Interviewer: The target is a helix-turn-helix type 11 domain-containing protein from Candidatus Woesearchaeota: MGQRDIIDFLKRSRSKWFNASEIASKLNLSVGSVLACLRRLRKSKLIDFRSQMTKAGMVYKNVFVYKFRKPK

The starting nanobody, numbered sequentially, is: QVQLQESGGGLVQAGGSLRLSCTYSGQTSSIKFMGWFRQAPGKERETVATIITGEGIIQYADAVKGRFTISRDNAKDTVYLEMNSLKPEDTAVYYCASSPNVDDDVVELNWGQGTQVTVSS

Folding the sequences together gives this model.
Amino acid sequence: MGQRDIIDFLKRSRSKWFNASEIASKLNLSVGSVLACLRRLRKSKLIDFRSQMTKAGMVYKNVFVYKFRKPK
Amino acid sequence: QVQLQESGGGLVQAGGSLRLSCTYSGQTSSIKFMGWFRQAPGKERETVATIITGEGIIQYADAVKGRFTISRDNAKDTVYLEMNSLKPEDTAVYYCASSPNVDDDVVELNWGQGTQVTVSS
Repeated sequence: MGQRDIIDFLKRSRSKWFNASEIASKLNLSVGSVLACLRRLRKSKLIDFRSQMTKAGMVYKNVFVYKFRKPK
Repeated sequence: QVQLQESGGGLVQAGGSLRLSCTYSGQTSSIKFMGWFRQAPGKERETVATIITGEGIIQYADAVKGRFTISRDNAKDTVYLEMNSLKPEDTAVYYCASSPNVDDDVVELNWGQGTQVTVSS
């Protein structure tokens, strides 16, 4: 489980936003492992993230989406 | 459980300003994520602004950056949305929502009842 692998994936598509399930699928990792890494990356301010609404039936839910953050 | 109540909506002319308030009560120490969301007639609900409370991280939708400001007053158990330079496309019901969970992929939200904002040209 590598934070570097996630950063490198996001860097390859630096204009796009991805949810954790998409990242997990592309890297062939469990969603749980990816979420743990994303939490660490978020807290270290190494990636961008934002809320996106998704709908299941009549219920709106929150999905976080993540994007490569360019170095300062 | 957490209860949320929005207020401060109303009718305002384009270019005007409004401040929305969301008071929260109940098991509020469990709140990890709060935000403002909106739903225009015939459209899907969308994110406007969010706060991750413990980390102090704030995010805005692109359409409102520079015009809207989210803030939180812990002493009053209130989160605000200051809306400036309002446009007719900002017309919507505005909802406050919260969650005790910021670490899962998909998170259910605890919703308020909403407050109507109408921006006339």

Designer: Every structure and change in binding here is predicted, not measured.

Interviewer: The first trial is D103G in CDR3, where the aspartate forms salt bridges with target R39 and R42. Which is predicted to bind more tightly, the variant or the starting incumbent?

Designer: The incumbent, so it stays. Glycine only grazes target L35, and leaving the arginines without this acid probably explains the loss.

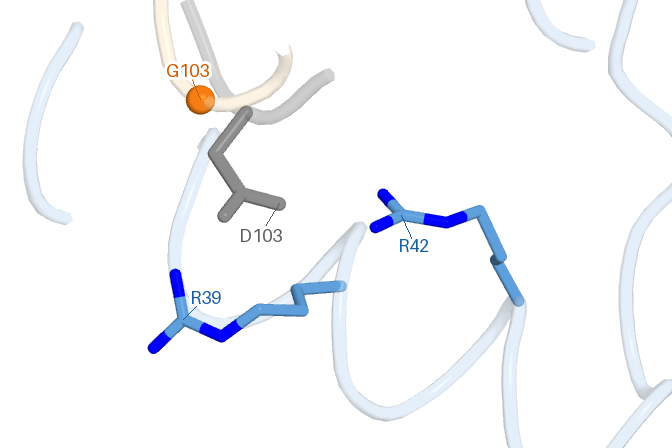
D103G near target R39 and R42, with the old residue gray, the new orange and the target blue. Dashes in these pictures mark polar contacts in a single prediction; only those that persist from model to model count as bonds in the text.

Interviewer: D105Q, V106N and L109Y change CDR3. D105 hydrogen-bonds to target S21 and touches L35, V106 meets target K61 and V63, and L109 meets target N62. Does predicted affinity rise or fall?

Designer: It falls sharply. Tyrosine reaches more of the target, but the S21 bond and V63 contact disappear, as do framework hydrogen bonds to target S51 and Y60. No single edit can be blamed.

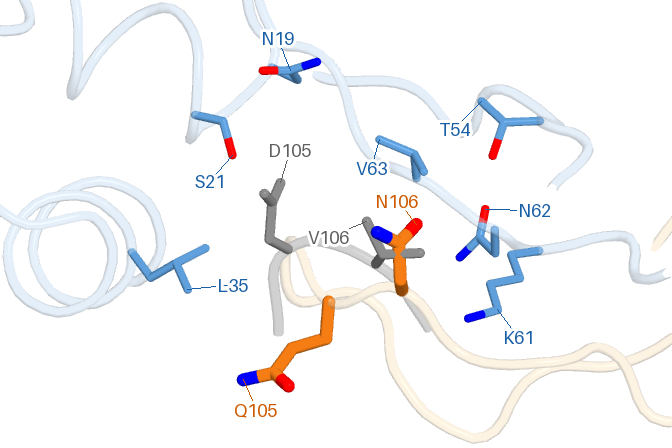
D105Q and V106N with target S21, L35, K61 and V63.

Interviewer: In CDR2, I52 rests against target R42 and F49, while E55 pairs with R42 and touches target K43. Do I52L and E55G make a stronger predicted partner?

Designer: No, a weaker one. Leucine keeps the same neighbours while glycine holds none, so I suspect the missing salt bridge, though the edits aren't separated.

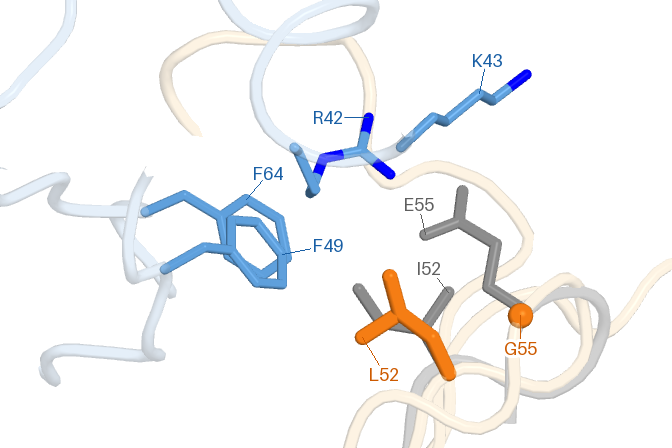
I52L and E55G with target R42, K43 and F49.

Interviewer: Is I52F alone, at that R42 and F49 contact, a predicted improvement or regression?

Designer: A regression. The ring trades target R42 for F64, and binder contacts shift elsewhere, suggesting its bulk disturbs the fit.

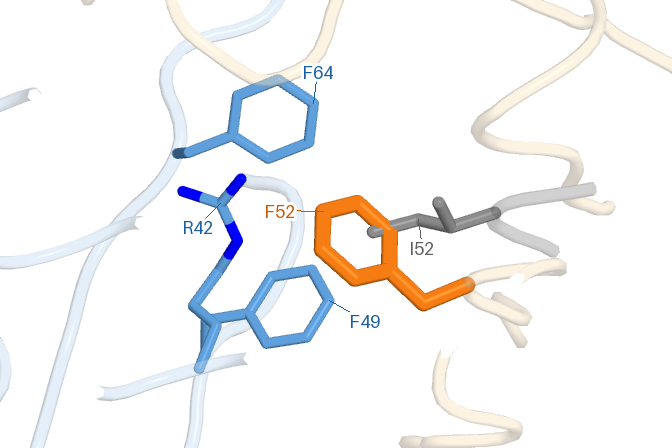
I52F with target R42, F49 and F64.

Interviewer: Next come E55R, V102T and L109I. E55 pairs with target R42, V102 brushes target R42 and F64, and L109 meets target N62. Would dropping this variant mean missing a better predicted binder?

Designer: No, it fares far worse, with no reliable placement on the target. Arginine facing target R42 and K43 could be repelled, but that is conjecture.

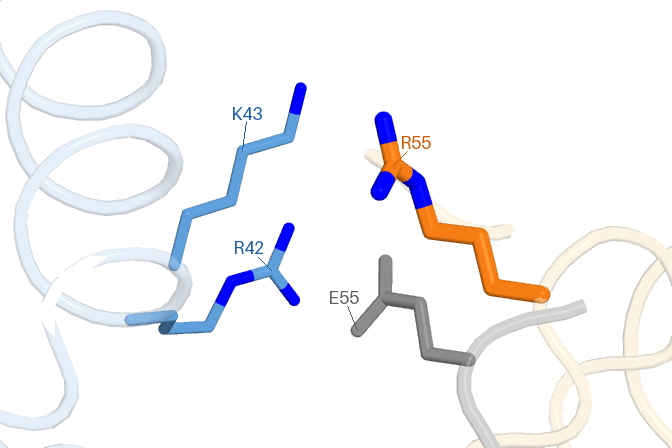
E55R with target R42 and K43.

Interviewer: V106I enlarges the side chain against target K61 and V63. A predicted upgrade or downgrade?

Designer: A sideways move, so the incumbent stays. Isoleucine touches the same residues, and its extra carbon apparently adds little.

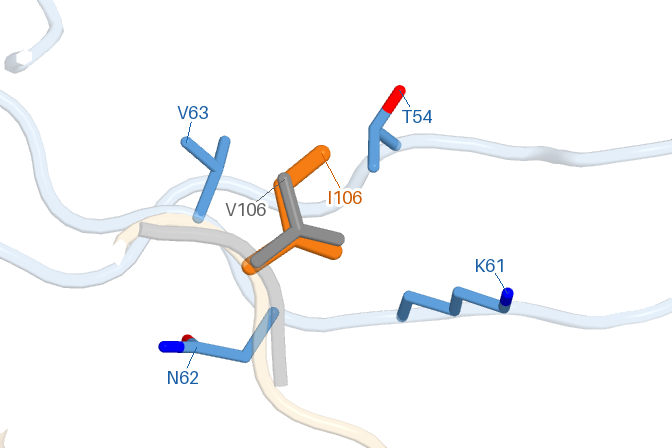
V106I with target K61 and V63.

Interviewer: T53V changes a CDR2 residue with no lasting target contact, and D104E one that skims target L35. Does the model favor variant or incumbent?

Designer: The variant, which becomes the incumbent. Valine still makes no contact, and glutamate only brushes target L35 and F64. Binder V107 now meets target F64, and binder W111 hydrogen-bonds to target Y60's backbone, so the benefit may be indirect.

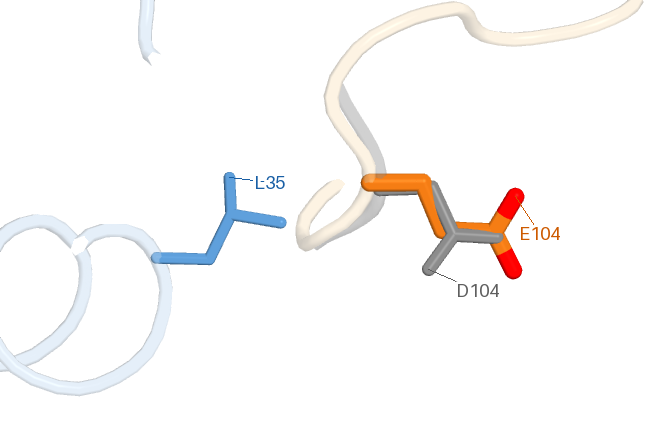
D104E with target L35.

Interviewer: V107 bonds backbone to backbone with target N62 and touches F64. Does V107I gain or lose predicted affinity?

Designer: It gains, and is carried forward. Isoleucine keeps those interactions and also leans against N62, probably filling space beside the backbone bond.

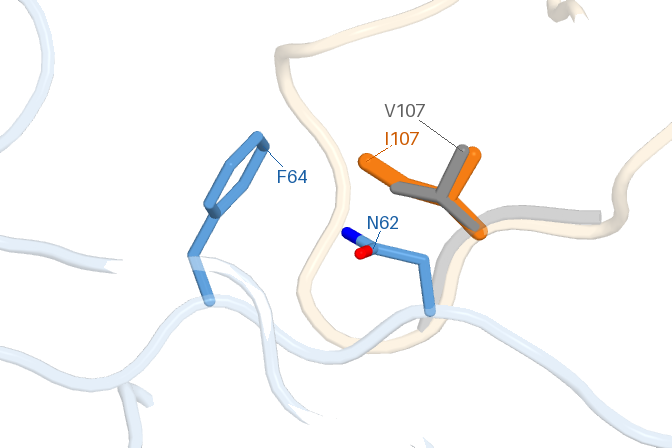
V107I with target N62 and F64.

Interviewer: E108 lies along target K61 and forms a salt bridge with it. Does E108P give a stronger predicted partner?

Designer: No, an equivalent one, and it isn't kept. Proline hardly reaches K61. Perhaps that salt bridge is worth little, or a stiffer loop compensates.

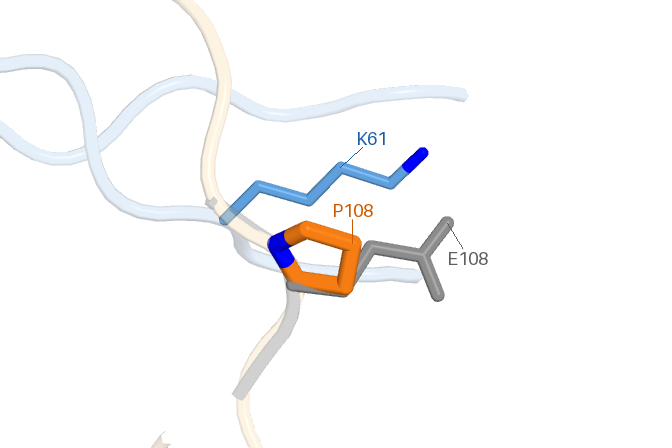
E108P with target K61.

Interviewer: I57, in CDR2, now touches target R42 and F49. Is I57P a modelled improvement or regression?

Designer: A regression. Proline retains F49 but loses R42, and its ring may also strain the backbone.

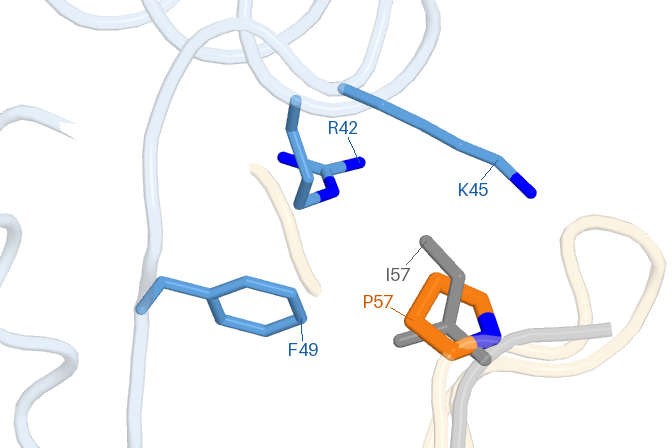
I57P with target R42 and F49.

Interviewer: I52V shortens the other isoleucine against target R42 and F49. Would dropping it forfeit a better binder?

Designer: No, it is predicted to bind about the same, so I52 stays. Valine holds F49 without R42, and contacts elsewhere come and go. Slightly less bulk seems tolerable here.

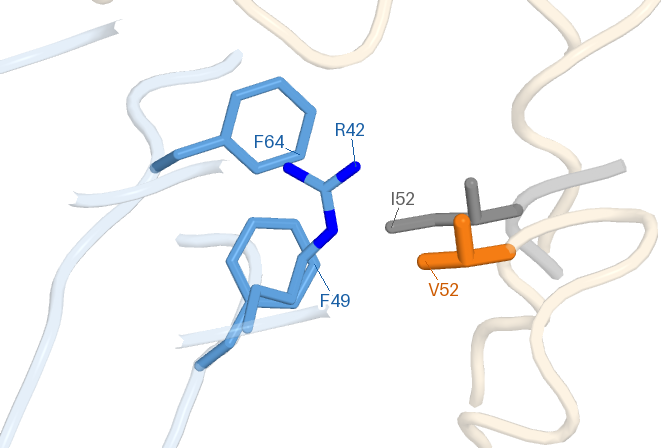
I52V with target R42, F49 and F64.

Interviewer: Now F33L, E108D and L109M. CDR1's F33 touches target N62 and F64, E108 pairs with target K61, and L109 meets N62. A predicted upgrade or downgrade?

Designer: An upgrade, and the new incumbent. Leucine keeps only F64, aspartate and methionine retain their predecessors' partners, and framework Q39 settles against target Y60. These contacts don't reveal which edit helps.

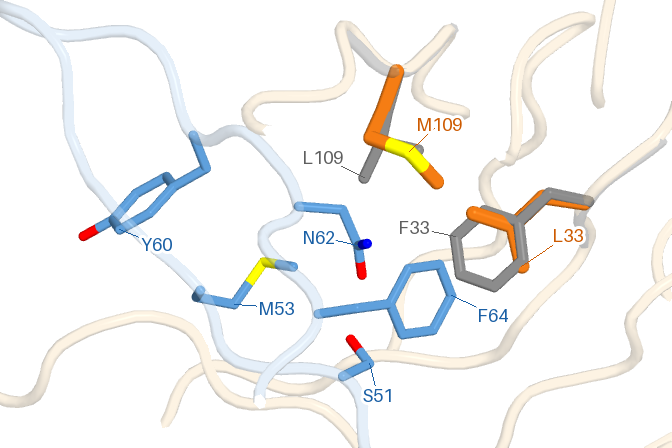
F33L and L109M with target N62 and F64.

Interviewer: Take D103S, D105Y and V106Y. D103 pairs with target R39 and R42, D105 engages target A20 and S21, and V106 meets target K61 and V63. Which is expected to bind more tightly, variant or incumbent?

Designer: The incumbent. Y105 spreads across the target and hydrogen-bonds to its N19, and Y106 keeps its neighbours. But serine forms no salt bridge and the S21 bond is gone, which may outweigh the added surface.

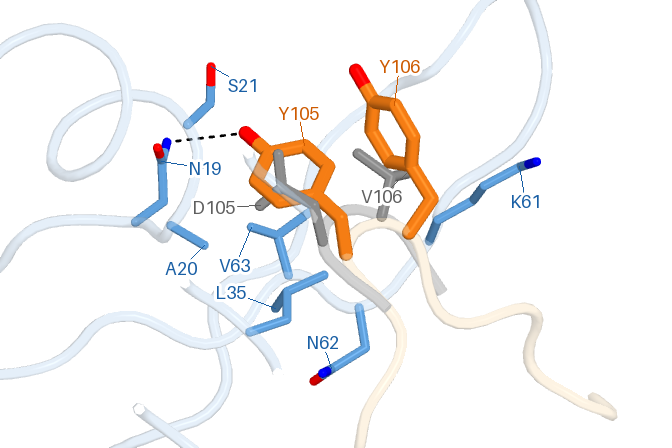
D105Y and V106Y with target N19, S21, K61 and V63.

Interviewer: D103E lengthens the acid facing target R39 and R42. Does computed affinity rise or fall?

Designer: It falls. The salt bridges survive, so charge alone seems insufficient. The longer chain may displace the loop, since binder D108 no longer lies against target K61.

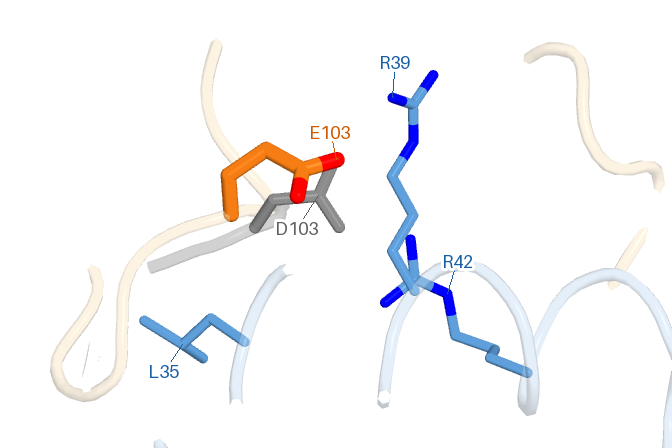
D103E with target R39 and R42.

Interviewer: I52F returns with D105N. I52 touches target R42 and F49, and D105 meets target A20 and hydrogen-bonds to S21. A stronger predicted partner?

Designer: No, a much weaker one. Phenylalanine adds target F64, and asparagine bonds to S21 and the nearby backbone, so the contacts don't explain it. I52F was unfavorable alone earlier, and losing the charge at 105 may add to that.

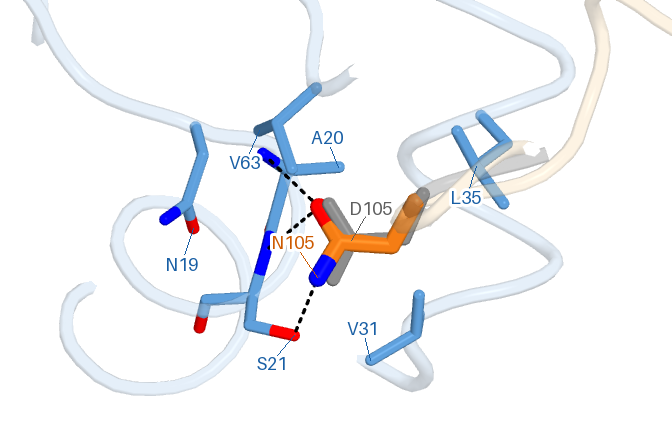
D105N with target A20 and S21.

Interviewer: L33 touches target F64, and I52 touches target R42 and F49. Are L33K and I52W a predicted improvement or regression?

Designer: A large regression, with no dependable bound structure. Lysine may suit this aromatic patch poorly, and tryptophan may crowd it.

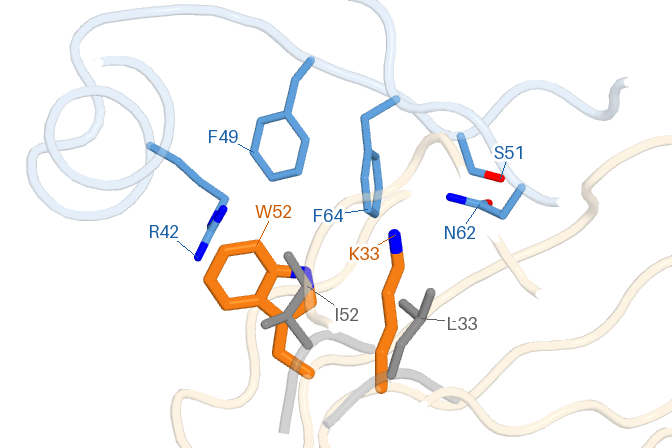
I52W and L33K, laid onto the earlier design's pose, with target R42, F49 and F64.

Interviewer: D103E and V106I come together, at the contacts with target R39 and R42 and with target K61 and V63. Would dropping them mean missing a better binder?

Designer: No, predicted binding declines. Glutamate loses R42 and isoleucine loses V63. Their separate trials point toward D103E as the likelier cause.

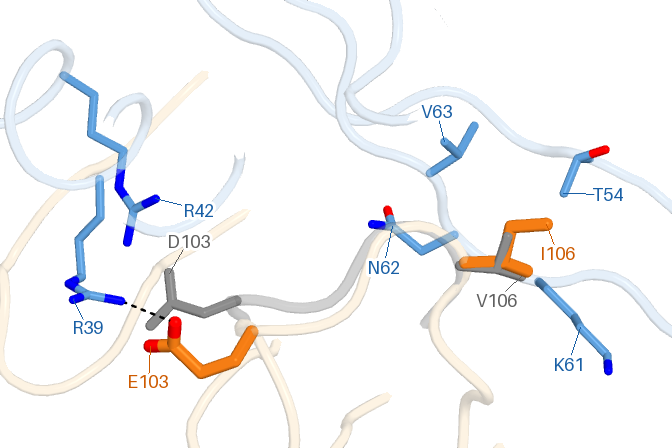
D103E and V106I with target R39, R42, K61 and V63.

Interviewer: D103T replaces the aspartate bridging target R39 and R42. A predicted upgrade or downgrade?

Designer: A steep downgrade. Threonine touches R39 but cannot form salt bridges. Together with the other substitutions here, that suggests both aspartate's charge and its length matter.

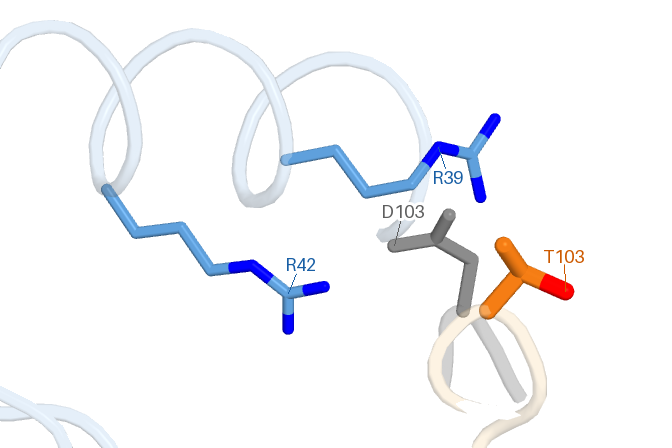
D103T with target R39 and R42.

Interviewer: I57 touches target R42 and F49, while I107 meets target N62 and F64. With I57L and I107T, is variant or incumbent predicted to bind more tightly?

Designer: The incumbent. Leucine keeps its neighbours. Threonine preserves the backbone bond to N62 but loses the side-chain contacts, plausibly the cost of a smaller, polar residue, though this edit isn't isolated.

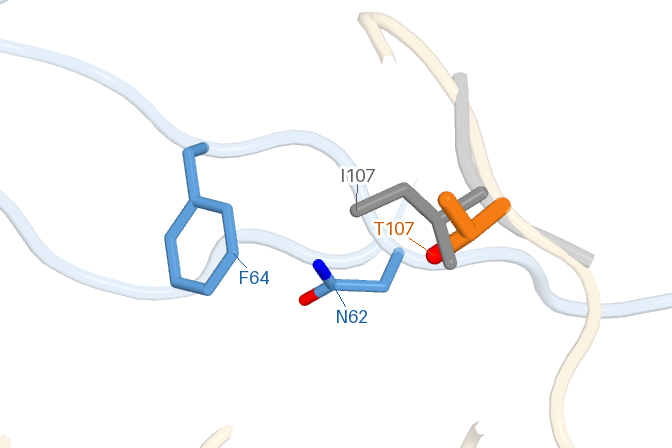
I107T with target N62 and F64.

Interviewer: Which design is best overall?

Designer: The one carrying F33L, T53V, D104E, V107I, E108D and L109M, predicted to bind far better than the start, with a confidently modelled interface: QVQLQESGGGLVQAGGSLRLSCTYSGQTSSIKLMGWFRQAPGKERETVATIIVGEGIIQYADAVKGRFTISRDNAKDTVYLEMNSLKPEDTAVYYCASSPNVDEDVIDMNWGQGTQVTVSS

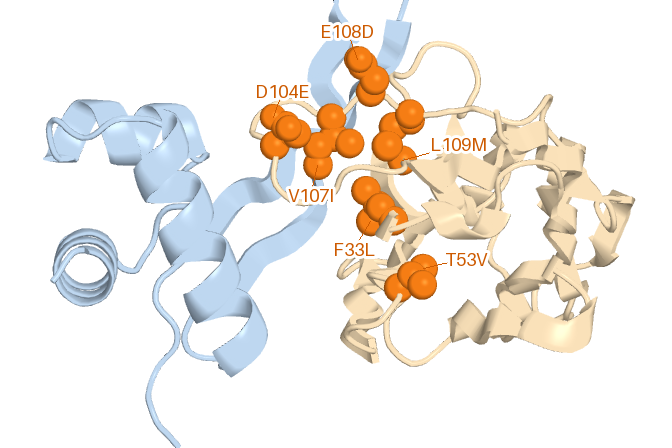
The final complex, target pale blue and binder pale orange, with changed side chains as orange spheres.

Interviewer: What does this target want from a binder?

Designer: The predictions favor acids facing its basic helix: aspartate specifically at 103, for target R39 and R42, and probably glutamate at 55. They favor medium-sized hydrophobic residues at 33, 52 and 57, around target F49 and F64, and isoleucine at 107, where the backbone pairs with target N62. Aspartate at 105, bonded to target S21, looks worth keeping, though it never changed alone. Position 106 accepts valine or isoleucine, and the charge at 108 appears dispensable. Framework residues 37, 39, 44, 45, 47 and 111 contact the target between S51 and Y60, but went untested.

The predictions argue against replacing D103, large aromatics at 52 and proline at 57. Less certainly, they disfavor positive charge at 33 or 55 and a polar side chain at 107.